The target is a zinc-binding domain-containing protein from Photobacterium.

Target sequence: MSAVVNPYALTDKRLAQGMATGIFAITELGLEKKCTMCGDWYPFDDEFYQSYFIKAKNRHQVKAECKACCIERYRNHLRKKPQ

Starting minibinder: SLSEAEKLELRTMLRKGVRAHFKVGSNADKKRDRSTDFMQMFREEVERFGGSERRLRIVDKYMAQIEKADTAHEIPRIFREFALEMFRVIAQD

The two are predicted to dock like this:
């Protein structure tokens, strides 16, 4: 845990809770998050997840679904229903 | 056996490969082609570094899974699984 890049500045408590519940993992790819839509793992950073900073809470809020799933859901909504 | 420099090179290729496969808006065919191209290139590097049968088998196993994948989200998942298995095998060398 100590050498992992943490771009959203998650607290140690939140990281530990997420790892215990299977939401976060540390792998050779670094800190990863499980996408709630597809269930797949991606690096937990702005390349794979959309985030924004909330000044009132002094923390990032990160979408639960990866960017790829967000885009695919939007495209399916415009074209046809998911199966 | 792999030198530390060779291990670093292969691990770096794998990390870049995983990130390159997640391009917003790319369809399954483009992702499949990109993954196949990467795996062929990676296979050549494994051969250049001594041609480990175990590592070559892993490449071929996951290339077959990529060829069967139908959706754009499956391909990054399969590629990630390939990369993680390869990381483990490289570490055991």
């Amino acid at each position: 845990m100590s050498a992992v890049v943490n771009p959203y500045a998650l607290t140690d408590k939140r990281l530990a809770q997420g790892m215990a519940t299977g939401i976060f993992a540390i792998t050779e790819l670094g800190l990863e998050k499980k996408c709630t839509m597809c269930g797949d793992w991606y690096p937990f950073d702005d390349e794979f997840y959309q985030s924004y900073f909330i000044k009132a809470k002094n923390r990032h809020q990160v979408k639960a679904e990866c960017k790829a799933c967000c885009i695919e859901r939007y495209r399916n909504h415009l074209r046809k229903k998911p199966q | 056996s792999l030198s530390e420099a060779e291990k670093l090179e292969l691990r770096t290729m794998l990390r870049k490969g995983v990130r390159a496969h997640f391009k917003v808006g790319s369809n399954a065919d483009k992702k499949r082609d990109r993954s196949t191209d990467f795996m062929q290139m990676f296979r050549e590097e494994v051969e250049r570094f001594g041609g480990s049968e175990r590592r070559l088998r892993i490449v071929d196993k996951y290339m077959a899974q990529i060829e069967k994948a139908d959706t754009a989200h499956e391909i990054p998942r399969i590629f990630r699984e390939f990369a993680l298995e390869m990381f483990r095998v490289i570490a055991q060398d």

All structures and changes in binding described here were predicted by computation, and none was checked by measurement.

The first design combined V18A, R19E and F87L and was computed to be unfavorable. In the starting binder, V18 on helix 1 touched target L29, F87 on helix 4 lay against target E28 and L29, and R19 formed salt bridges with target D45 and E47. The variant could not be placed reliably, perhaps because glutamate repelled those two acids. The start remained the reference.

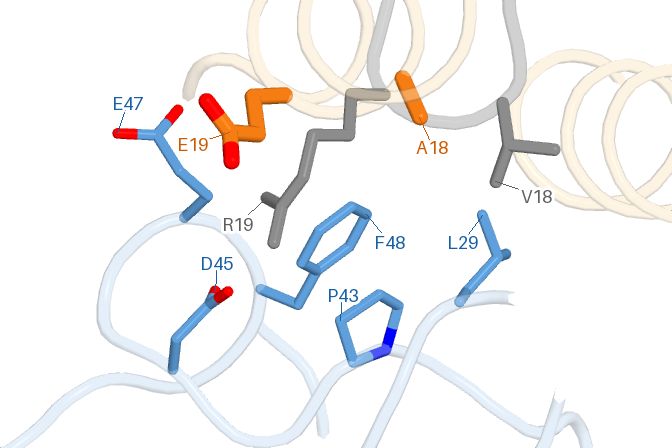
R19E and V18A near target L29, P43, D45, E47 and F48, with old side chains gray, new ones orange and target residues blue. Here and below, any dashes link polar atoms that lie close in one sampled model; some don't hold up in repeat predictions, and the text doesn't count them.

S26L, P76F and F87M together gave a predicted gain. In a binder loop, L26 reached target A68 and E72, where serine had made no lasting contact. On helix 4, F76 rested on target Y42, which proline had only grazed, and M87 kept phenylalanine's partners. Binder H73 also picked up target C38, while V24 left target K67 and I71. The added nonpolar contact plausibly helped, though no swap was isolated. This became the reference.

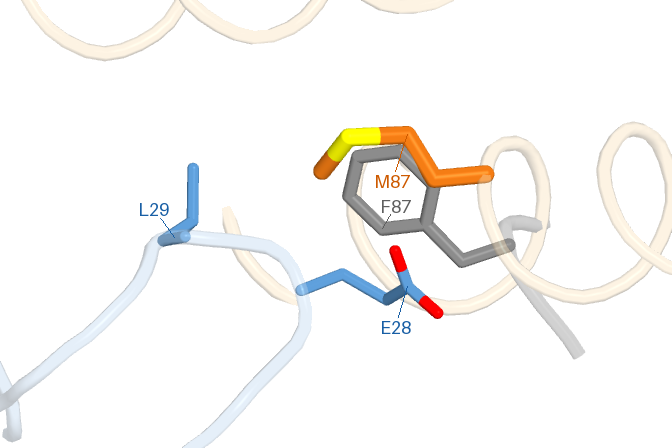
F87M beside target E28 and L29.

Adding L8A on helix 1 and S35A and F42H on helix 2 was superior by the score. None of these positions held a stable target contact before or after. Elsewhere, binder R15 gained contact with target L29, and binder R88 with target E28, so any effect was probably indirect. All three swaps were carried forward.

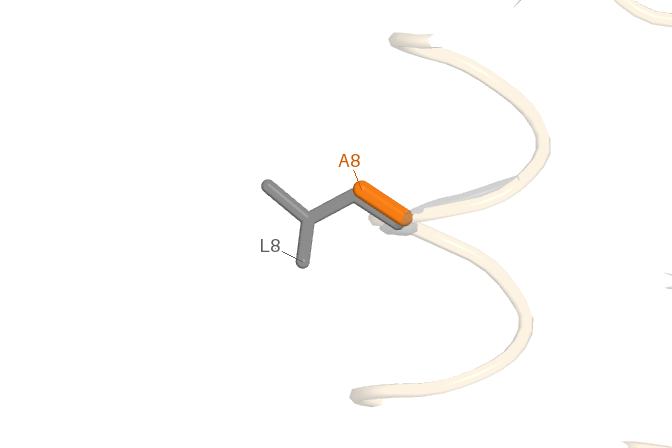
L8A, with no target residue close enough to draw.

Q40E, E53K and R88P brought a predicted loss and were dropped. The first two, on helices 2 and 3, made no sustained target contact. On helix 4, R88 had leaned on target E28, which proline only brushed, but that alone is a thin explanation.

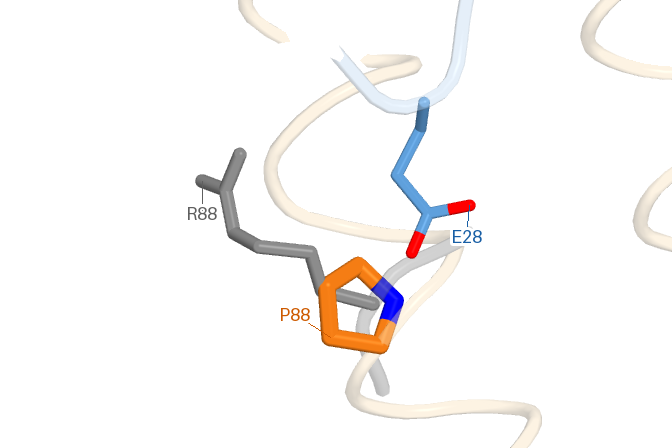
R88P beside target E28.

R88P returned with H21L and V89S, and this set was predicted to be advantageous. Here P88 did sit against target E28, and binder F76 gained target F48. Position 21 on helix 1 and position 89 on helix 4 remained without regular partners. Proline at 88 thus appeared in both a loss and a gain, so its companions probably mattered, though the contacts do not show how. This design became the reference.

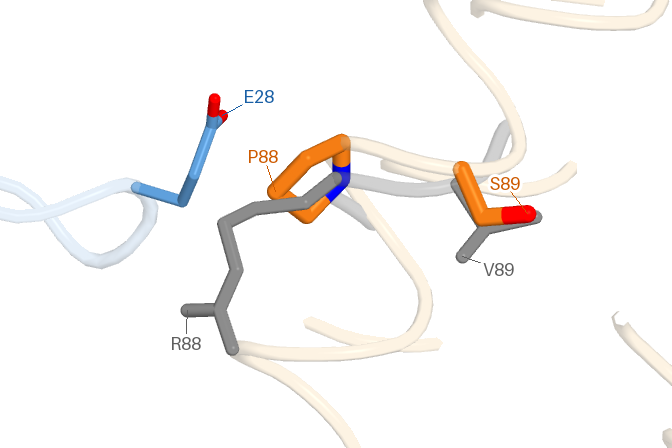
R88P and V89S near target E28.

R19L, F22Y and L84F were predicted to be severely damaging. On helix 1, Y22 kept phenylalanine's contacts with target Y42, F48, K67 and A68 and added hydrogen bonds to the target backbone. On helix 4, F84 added target T27. However, L19 could not form arginine's salt bridges, and binder R15 lost its own to target E28. The extra contacts may have been poor compensation for those charge pairs.

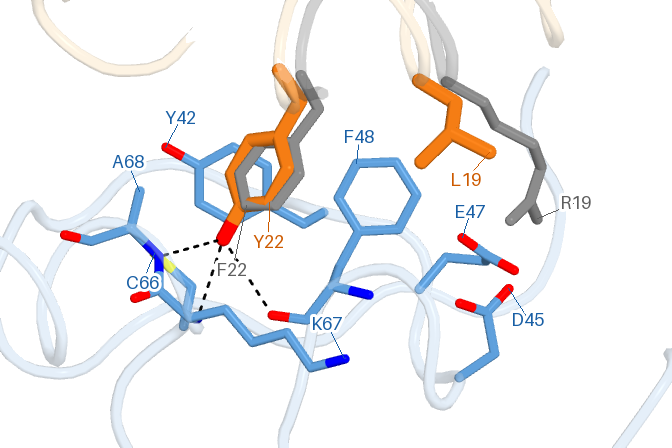
F22Y and R19L among target Y42, D45, E47, F48, C66, K67 and A68.

With F22Y, R80T and M87D, the binder was far less likely to bind than the reference, by the model. No dependable pose emerged. On helix 4, R80 had lain along target L29 and W41 and paired with target E32, a job for which threonine lacks both length and charge. Aspartate at 87 would also have put an acid beside target E28.

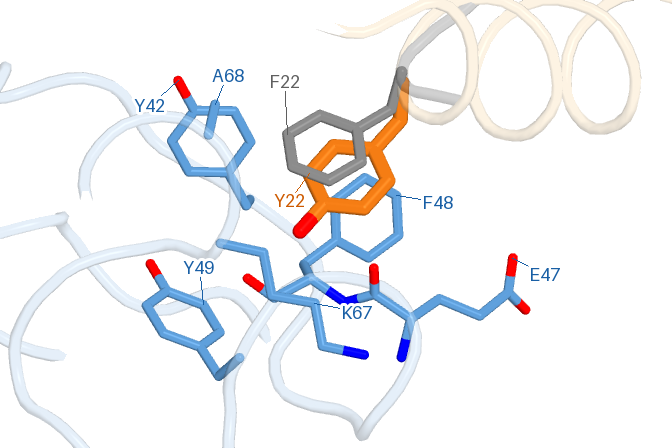
F22Y laid onto the earlier design's pose, near target Y42, F48, K67 and A68.

A large predicted loss followed R19E, F22K and H73Y, and the binder's placement was uncertain. Judging from the reference, E19 would face target D45 and E47 with the same charge, and K22 would bring a charge onto target Y42 and F48. H73 on helix 4 had touched target C38 and hydrogen bonded to target E72, an arrangement tyrosine might not reproduce.

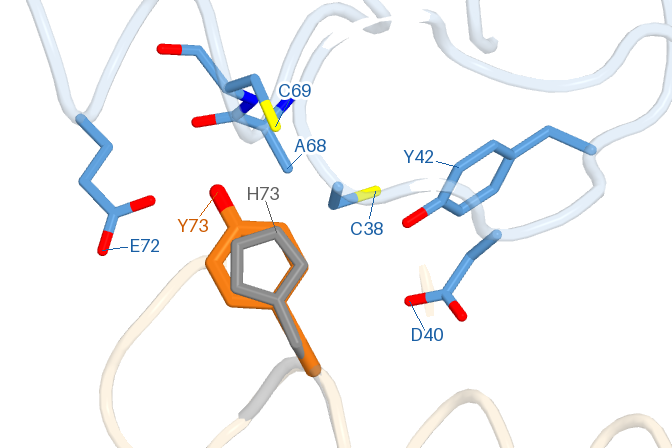
H73Y laid onto the earlier design's pose, near target C38, D40, Y42 and E72.

The design with R19Y, F22M and R80K was markedly inferior by the score. K80 preserved the salt bridge to target E32 and M22 still met target Y42 and F48, but Y19 touched target E47 and F48 without pairing charges. Binder R15 left target E28 for D45 and E47, and binder V18 lost target L29. R15 seemed to fill R19's vacancy at the cost of its own anchor.

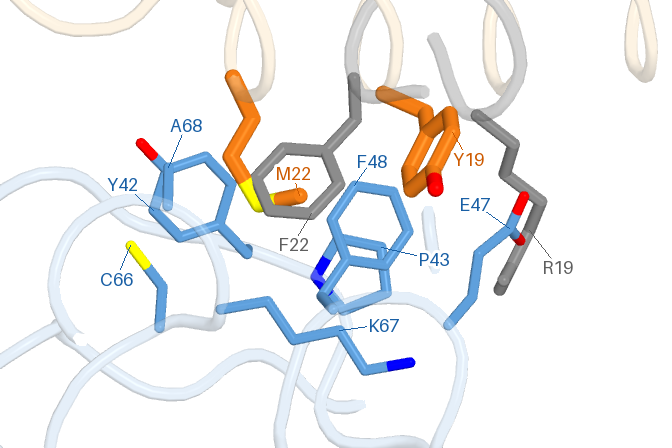
F22M and R19Y near target Y42, P43, E47, F48 and A68.

H73R, R80M and M87S were computed to be strongly unfavorable. The model gave no trustworthy complex, so only the old contacts offer clues. Methionine at 80 could not keep the salt bridge to target E32, serine at 87 would cover less of target E28 and L29, and arginine might not fit histidine's place by target C38.

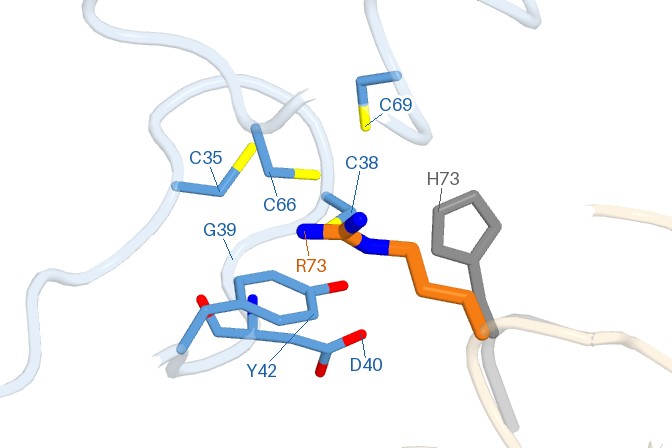
H73R laid onto the earlier design's pose, near target C35, C38, D40, C66 and C69.

Combining R19L, K23R and F76I produced a steep predicted loss. R23 on helix 1 made a salt bridge to target E47, which lysine had scarcely reached, but L19 gave up the bridges to target D45 and E47. I76 lost phenylalanine's hold on target Y42 and F48. The binder shifted, and its R15 again traded target E28 for D45. A new charge pair nearby apparently could not offset all this.

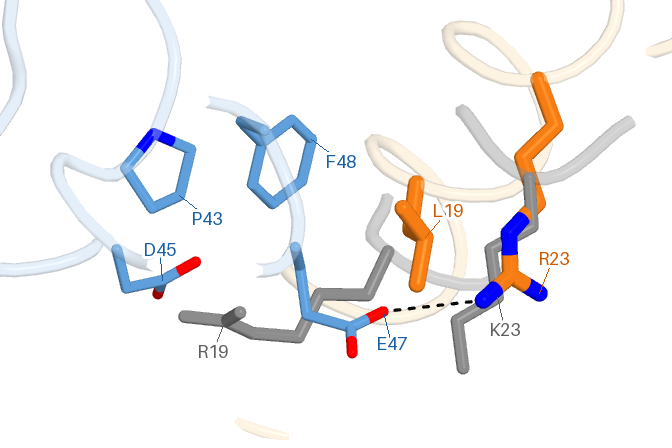
R19L and K23R near target P43, D45, E47 and F48.

F76V, R77W and M87F, all on helix 4, were predicted to be highly damaging. V76 only skimmed target Y42, and W77 lost arginine's salt bridge to target D40 without finding another partner. The binder moved, leaving F87 out of contact too. Since F87 had touched the target in the starting design, its detachment may reflect that movement.

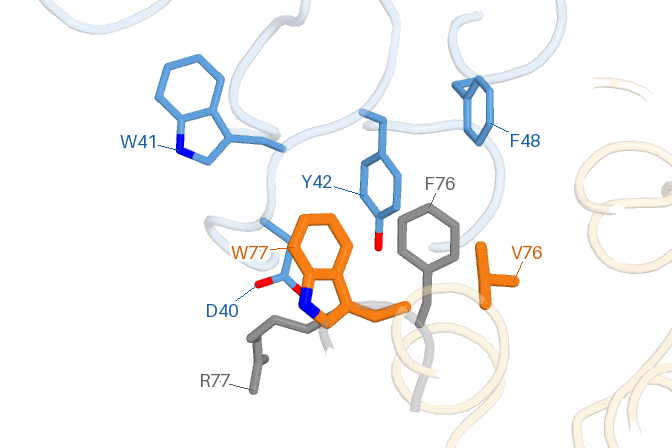
F76V and R77W near target D40, W41, Y42 and F48.

By the model, L26V, R80K and L84Q made binding much less likely. The shorter V26 kept target E72 and R75 but lost I71, while K80 retained arginine's partners. Q84 hydrogen bonded to target E32 instead of lying against E28 and L29, and binder R15 lost its salt bridge to target E28. Thinner nonpolar coverage is a reasonable suspect, though K80 cannot be cleared.

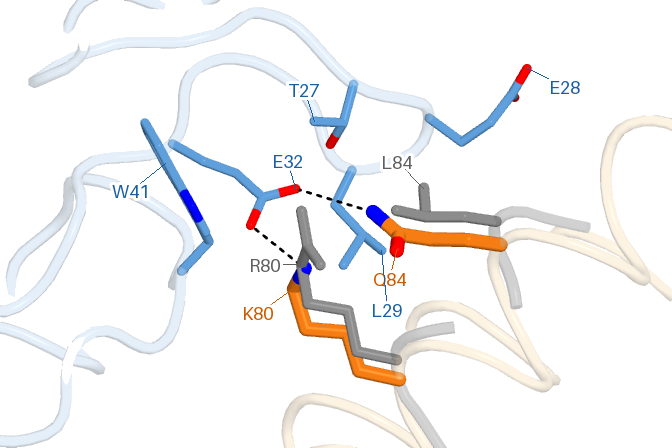
R80K and L84Q among target T27, E28, L29, E32 and W41.

R77E, R80V and M87Y were far inferior by the score, and no reliable pose was found. These swaps removed the arginines that had paired with target D40 and E32, and put an acid where D40 had met a base. Poor charge matching is a likely cause, while tyrosine's share is unknown.

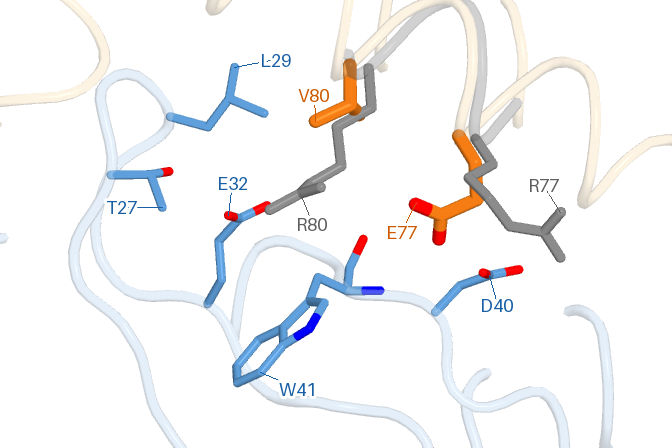
R80V and R77E laid onto the earlier design's pose, near target L29, E32, D40 and W41.

On helix 1, V18W, R19V and F22L were computed to be very unfavorable. W18 spread from target L29 onto Y42, P43 and F48, but V19 made no salt bridges and L22 no longer reached target Y42. Binder R15 once more moved from target E28 to D45. Bulk at 18 appeared to be no substitute for what was lost.

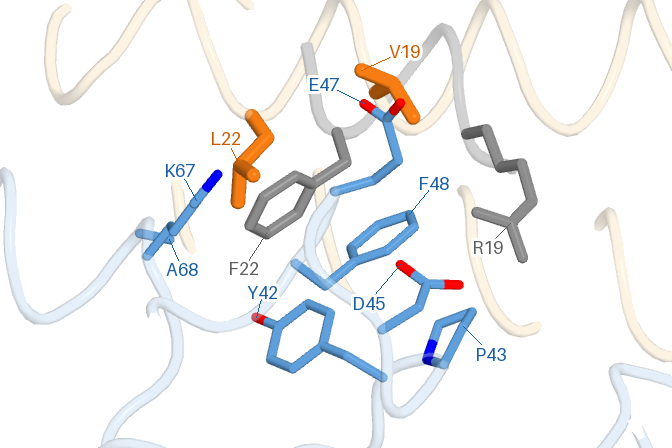
F22L and R19V near target Y42, D45, E47, F48, K67 and A68.

R15F, F22A and H73K led to a large predicted loss. F15 on helix 1 touched target L29 but gave up arginine's salt bridge and backbone hydrogen bond to target E28. A22 retained only target F48, and K73 exchanged target C38 and E72 for A68 and C69. Polar anchors and aromatic packing went together, so either could be responsible.

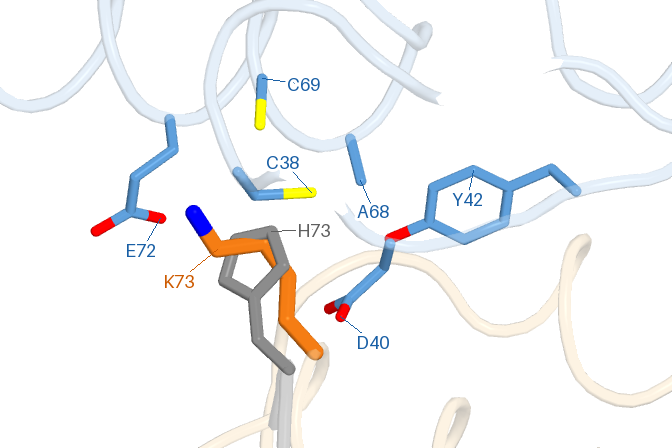
H73K near target C38, D40, Y42, A68, C69 and E72.

L26Q, F76P and M87F were predicted to be heavily damaging. Q26 touched target C69 instead of I71, E72 and R75, P76 hardly met the target, and F87 lost contact as the binder shifted. Two of these swaps restored starting residues, supporting the idea that L26, F76 and M87 had helped as a group.

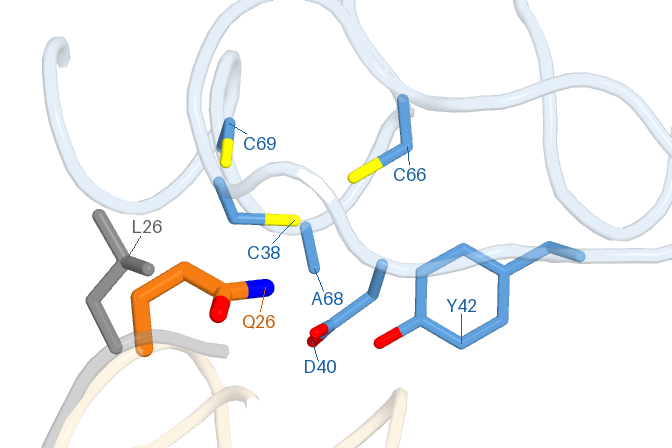
L26Q, with the old binder laid onto the new pose, near target C38, Y42, A68 and C69.

The best design overall was the fifth, carrying L8A, H21L, S26L, S35A, F42H, P76F, F87M, R88P and V89S. It was far superior to the start by the score, and its interface was modelled with confidence.

Final sequence: SLSEAEKAELRTMLRKGVRALFKVGLNADKKRDRATDFMQMHREEVERFGGSERRLRIVDKYMAQIEKADTAHEIFRIFREFALEMMPSIAQD

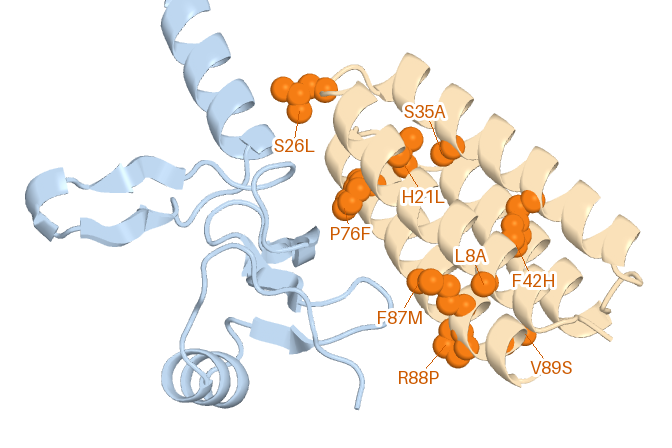
The final complex, with the target pale blue, the binder pale orange and side chains that differ from the start as orange spheres.

The predictions favor a binder that meets this target's acids with arginines: R15 for target E28, R19 for D45 and E47, R77 for D40, and R80 for E32. They also favor phenylalanines at binder positions 22 and 76 against target Y42 and F48. Around these, nonpolar V18, L84 and M87 cover target L29, L26 reaches the target helix carrying I71, E72 and R75, and H73 hydrogen bonds to target E72.

They disfavor acids at binder positions 19, 77 and 87, neutral replacements for the arginines, loss of the rings at 22 and 76, and shorter or polar side chains at 26, 84 and 87. Extra bulk or hydrogen bonds did not rescue designs that lost R19. Because every swap was tested alongside others, each of these preferences is an inference from combinations.